Biochemist: The target is a bacterial PIN domain-containing protein: MTGLDTNVLLRYLTQDDPAQFRRAAALIDEVVARGERCAIGVVVCCELVWVLRDKYGADRATVAGVLEAILRTTHFVVEDKDLVRRALEDYRRGPGDFADYLMGWRNRRAGCESTATFDRALKGSDLFVLL

The starting nanobody, numbered sequentially along its chain, is: QVQLQESGGGLVQAGGSLRLSCAASGYISNIILMGWYRQAPGKEREFVAAIFGSGFAFYADSVKGRFTISRDNAKNTVYLQMNSLKPEDTAVYYCAALVLGKNSKRYWGQGTQVTVSS

Structural biologist: Every structure and binding effect we discuss is computed rather than measured.

Biochemist: What does Phe52Ile do in the binder's CDR2?

Structural biologist: Predicted binding is much weaker. Phe52 rests against Thr62 and Val66 on a target helix, and the variant has no reliable pose. The smaller, branched isoleucine may fit that surface less well in this design.

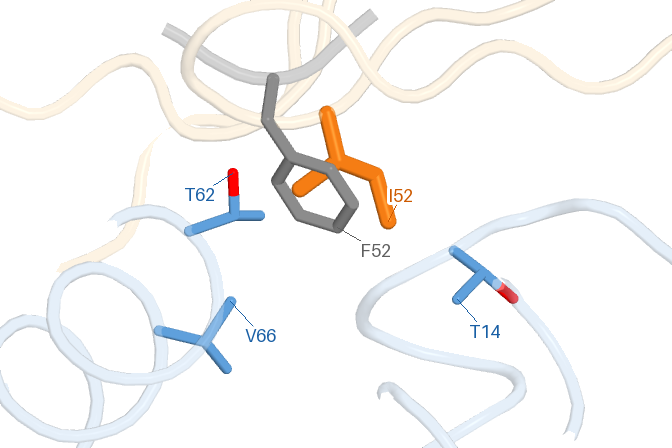
Phe52Ile near target Thr62 and Val66, with the old side chain gray, the new one orange and target residues blue. Each close-up shows one of several predicted models, with close polar atoms joined by dashes; the discussion ignores those that don't recur across predictions.

Biochemist: What about Ile28Thr and Ile32Leu in CDR1, with Leu98Asp and Arg106Glu in CDR3?

Structural biologist: Predicted affinity is far lower, and no dependable pose emerges. In the baseline, Leu98 packs against target Tyr12 and Leu13, while Arg106 hydrogen-bonds to Gln15 and touches Phe21. Acidic groups could suit those largely hydrophobic surroundings poorly, but no mutation is isolated.

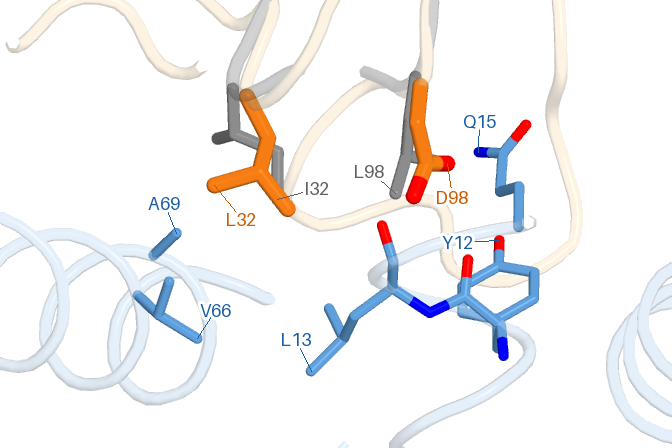
Leu98Asp and Ile32Leu, overlaid on the baseline pose, near target Tyr12, Leu13 and Val66.

Biochemist: And Ser54Arg, Phe58Tyr and Ser104Asp together?

Structural biologist: They underperform badly in silico. The baseline serines hydrogen-bond to the target, Ser54 to Thr62 and Ser104 to His75, and Phe58 lies against target Thr14, Asp16 and Tyr56. The variant's placement is too uncertain to show which change matters.

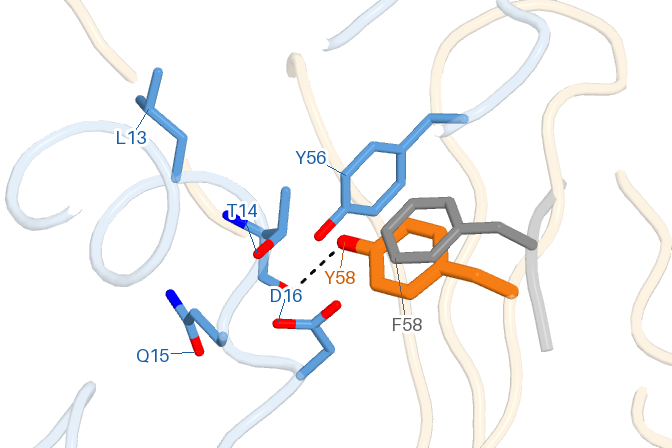
Phe58Tyr beside target Thr14, Asp16 and Tyr56.

Biochemist: How does Phe52Met fare?

Structural biologist: The modelled interaction gets weaker, though less drastically than with isoleucine. Flexible methionine might partly replace the ring against target Thr62 and Val66, but no trustworthy pose supports that guess.

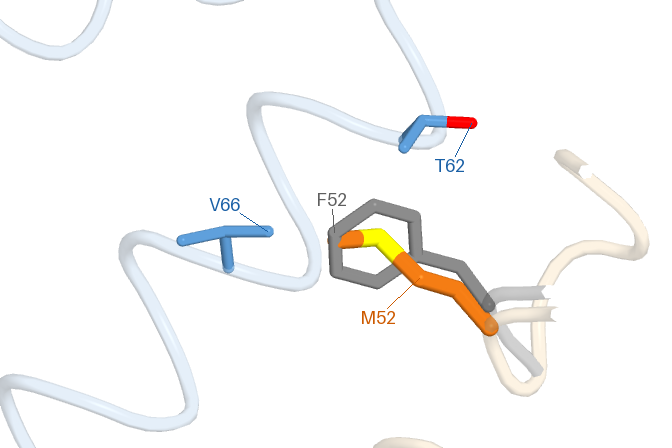
Phe52Met near target Thr62 and Val66.

Biochemist: What happens with Ser104Thr?

Structural biologist: It is predicted to be strongly deleterious. Threonine retains a hydroxyl that could, like serine's, bond to target His75, yet the variant finds no convincing pose. The contacts don't explain so large an effect.

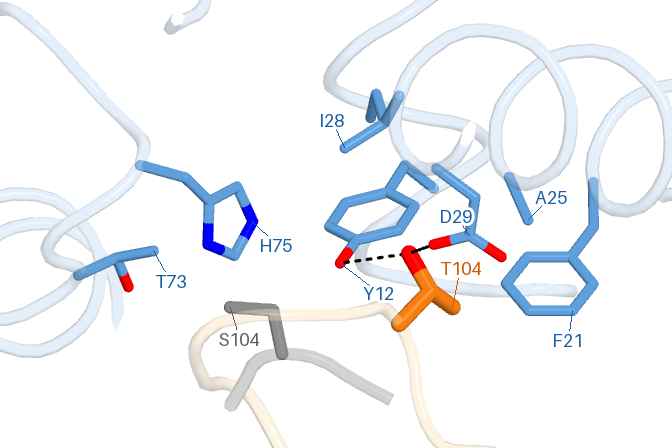
Ser104Thr near target Tyr12, Thr73 and His75.

Biochemist: And Ile32Leu by itself?

Structural biologist: Predicted binding is stronger, so it becomes the baseline. Ile32 only grazes target Leu13 and Ala69, whereas leucine packs against Val66. Moving the branch farther from the backbone probably helps it reach that hydrophobic helix face.

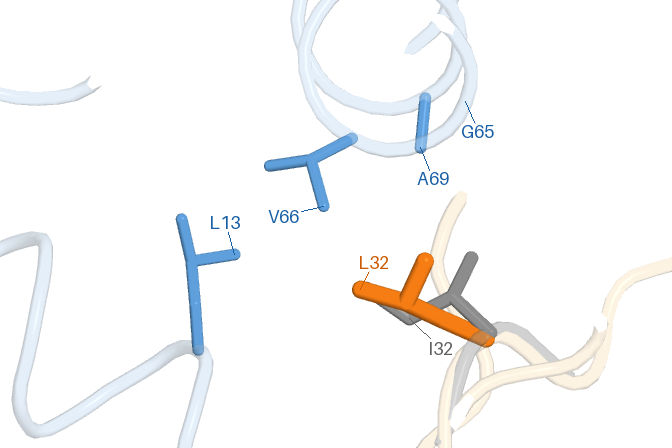
Ile32Leu among target Leu13, Val66 and Ala69.

Biochemist: What comes of Asn30Arg, Phe56Tyr, Gly101Thr and Ser104Arg?

Structural biologist: Predicted affinity falls sharply, with no credible pose. Binder Phe56 had nestled against target Tyr56, Gly57, Ala58 and Thr62, while the other positions only brushed the target. Added bulk at the binder's 101 or 104 might crowd the target loop around Thr73, but the effects can't be separated.

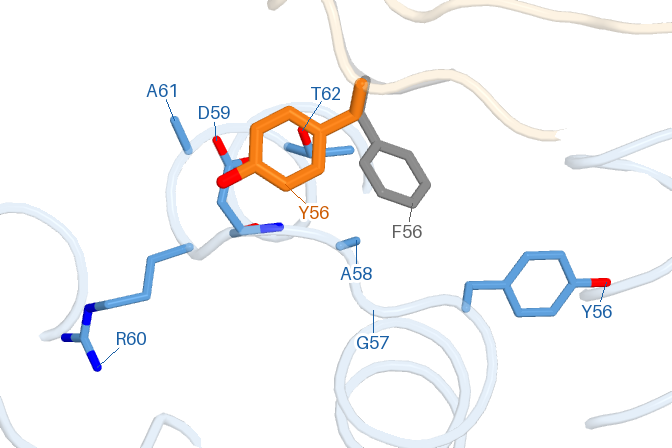
Phe56Tyr, overlaid on the baseline pose, beside target Tyr56, Gly57, Ala58 and Thr62.

Biochemist: What does Phe58Tyr do alone?

Structural biologist: The modelled interaction gets much stronger, and we carry it forward. The ring stays against target Thr14, Asp16 and Tyr56 and adds a hydrogen bond to Thr14's backbone, presumably through its hydroxyl. Binder Leu33 also gains contact with Gln15. The earlier combination evidently masked a useful mutation.

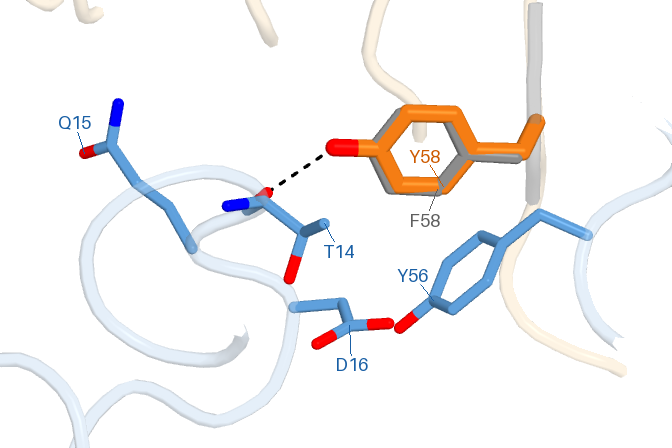
Phe58Tyr with target Thr14, Gln15, Asp16 and Tyr56.

Biochemist: How about Leu33Thr, Asn103Arg and Ser104Pro?

Structural biologist: This variant outperforms the baseline in silico and replaces it. Thr33 trades leucine's packing on target Thr14 and Gln15 for a hydrogen bond to Leu13's backbone. Pro104 settles against target Tyr12 and Thr73, which serine scarcely reached, and may stiffen CDR3. Position 103 has no consistent contact before or after.

Elsewhere, binder Leu32 gains contact with Leu13 and Lys102's backbone bonds to His75, while Tyr37 loses packing on Pro18 and Leu98 on Gln15. The credit belongs to the set.

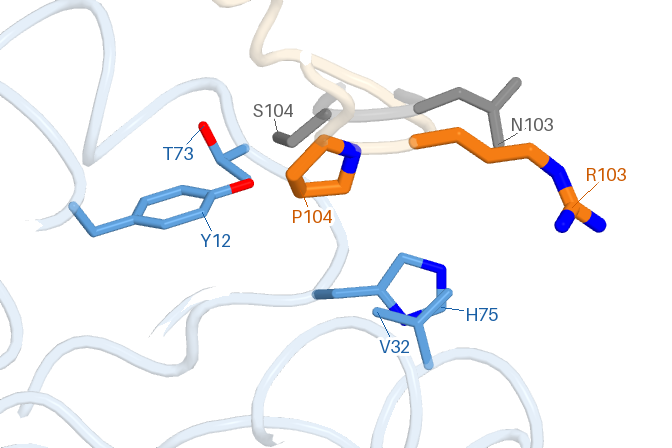
Ser104Pro and Asn103Arg near target Tyr12, Val32, Thr73 and His75.

Biochemist: And Leu32Tyr, Phe52His, Ser54Tyr and Tyr58Ser?

Structural biologist: Predicted binding is far weaker. The nanobody adopts a different pose: its residue 52 moves from target Thr62 and Val66 to Ala69, 54 from Thr62 to Phe21 and Ala25, and 32 from Val66 toward Tyr12. Ser58 lands by Arg72, without tyrosine's bond to Thr14. Changing so many anchors probably undermines the original fit.

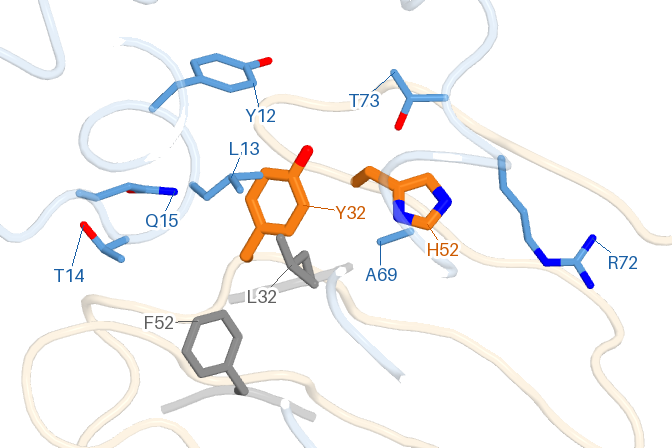
Leu32Tyr and Phe52His near target Tyr12, Leu13 and Ala69.

Biochemist: What follows from Ala50Ser, Phe52Pro, Lys102Ala and Pro104Arg?

Structural biologist: The combination is predicted to be highly deleterious and has no reliable pose. It removes the ring against target Thr62 and Val66 and the proline against Tyr12 and Thr73. Proline at 52 could also distort CDR2, though blame can't be assigned.

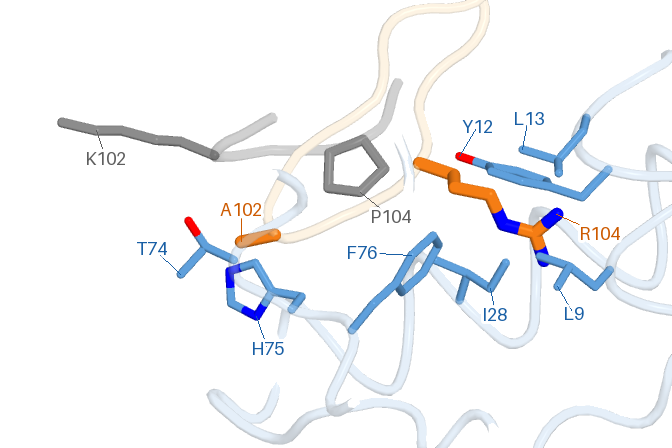
Pro104Arg and Lys102Ala, overlaid on the baseline pose, near target Tyr12, Thr74 and His75.

Biochemist: What does Phe52Ile do on the present baseline?

Structural biologist: Again, predicted affinity is much lower. Isoleucine keeps target Val66 and reaches Leu13 and Thr14, but both it and binder Ser54 lose their packing on Thr62. Lys102's backbone gains a bond to Thr74, apparently without making up the difference.

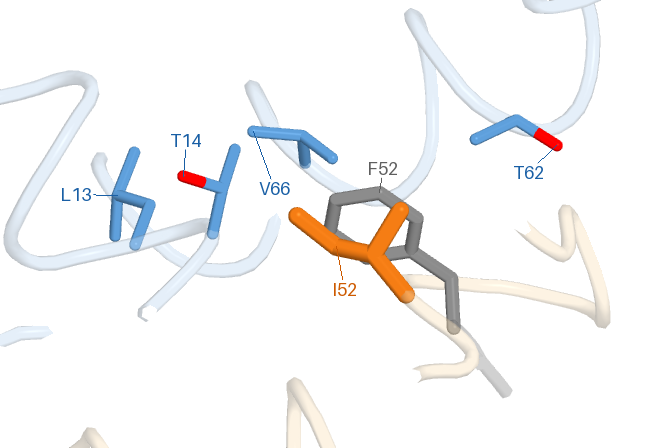
Phe52Ile among target Leu13, Thr14, Thr62 and Val66.

Biochemist: And Phe52Ile with Gly55Ser, Lys102Gly and Arg106Tyr?

Structural biologist: Together they are predicted to be beneficial, giving a new baseline. Ile52 touches target Leu13 and Val66, and Ser55 has no steady contact. Binder Ser54 lets go of Thr62, and Leu32 of Leu13.

In CDR3, Gly102 bonds backbone to backbone with target Thr74, replacing lysine's backbone bond to His75. Tyr106 gives up arginine's bond to Gln15, but packs on Phe21 and Ala25 and hydrogen-bonds to Asp29. Leu100 gains Thr73 and Phe76, and framework Tyr37 regains Pro18. Since Phe52Ile alone underperforms, its companions probably compensate.

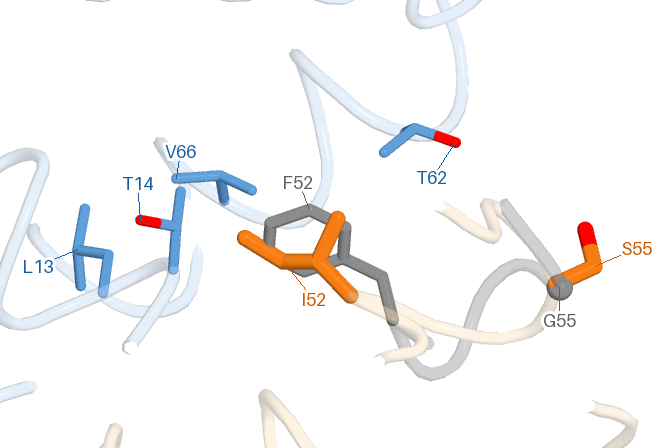
Phe52Ile and Gly55Ser near target Leu13, Thr62 and Val66.

Biochemist: What about Arg103Thr?

Structural biologist: It is predicted to be neutral, so arginine stays. In this baseline Arg103 lies against target Val32 and His75, and threonine keeps only His75. Neither the long reach nor the charge seems important.

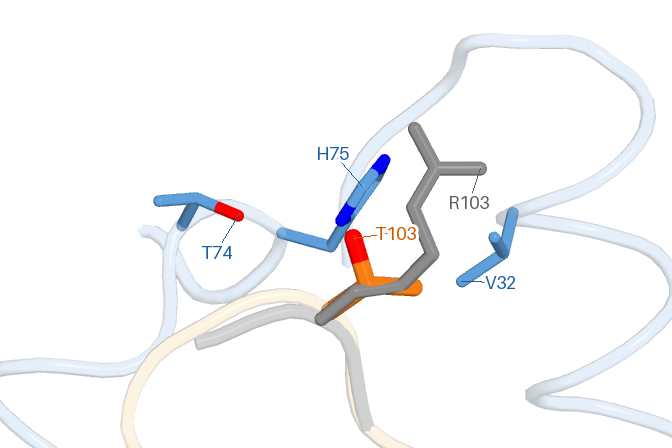
Arg103Thr beside target Val32 and His75.

Biochemist: How does Leu98Tyr compare?

Structural biologist: The modelled interaction gets far weaker, and the pose becomes uncertain. Leucine fits against target Tyr12 and Leu13, where a larger ring with a polar tip may lack room.

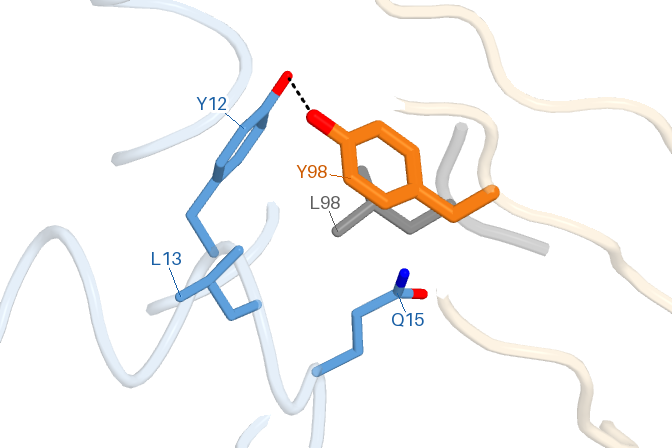
Leu98Tyr near target Tyr12, Leu13 and Gln15.

Biochemist: And Tyr106His?

Structural biologist: Predicted binding is about the same, and tyrosine stays. Histidine keeps target Phe21 but loses Ala25 and the bond to Asp29, suggesting those are dispensable. Binder Ile52 also shifts from Leu13 and Val66 to Thr14, and Pro104 loses Ile28.

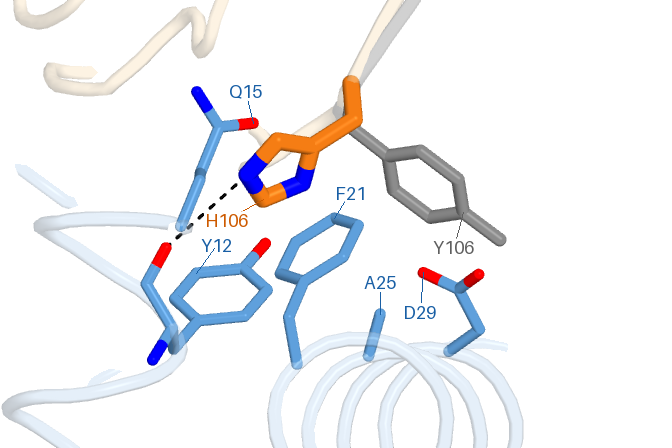
Tyr106His near target Phe21, Ala25 and Asp29.

Biochemist: Which design comes out best overall?

Structural biologist: The one carrying Ile32Leu, Leu33Thr, Phe52Ile, Gly55Ser, Phe58Tyr, Lys102Gly, Asn103Arg, Ser104Pro and Arg106Tyr. Its predicted binding is far stronger than the starting design's, and its interface is confidently modelled.

Its sequence is: QVQLQESGGGLVQAGGSLRLSCAASGYISNILTMGWYRQAPGKEREFVAAIIGSSFAYYADSVKGRFTISRDNAKNTVYLQMNSLKPEDTAVYYCAALVLGGRPKYYWGQGTQVTVSS

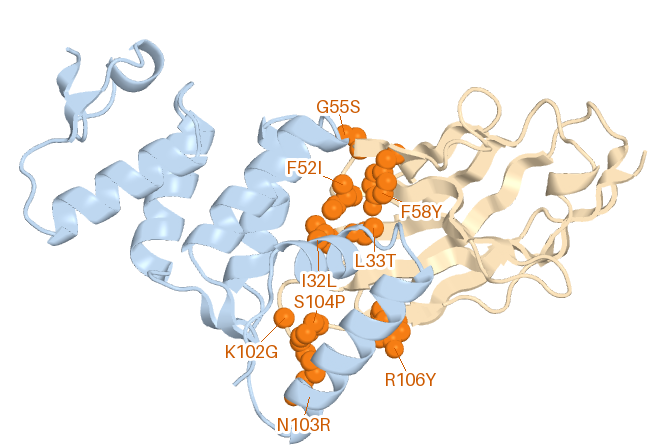
The final complex, with the target pale blue, the binder pale orange and mutated side chains as orange spheres.

Biochemist: So what does this target want from a binder?

Structural biologist: The predictions favor hydrophobic packing on its helices, plus hydrogen bonds to its backbone. The best-supported choices are binder Leu32 against target Val66, Tyr58 bonding to Thr14, and Leu98 against Tyr12 and Leu13.

Thr33 bonding to target Leu13, Gly102 pairing with Thr74, and Pro104 against Tyr12 and Thr73 are favored only as parts of combinations. Binder 106 accepts either tyrosine or histidine against target Phe21, and 103 accepts arginine or threonine. Binder Tyr37, Phe47, Phe56 and Leu100 also carry the modelled interface, though none is varied alone.

The predictions argue against tyrosine at binder 98, threonine at 104, and replacing Phe52 with isoleucine or methionine in isolation. Combinations that put a charge at 98 or 104 also fare poorly, although the charge itself is never singled out.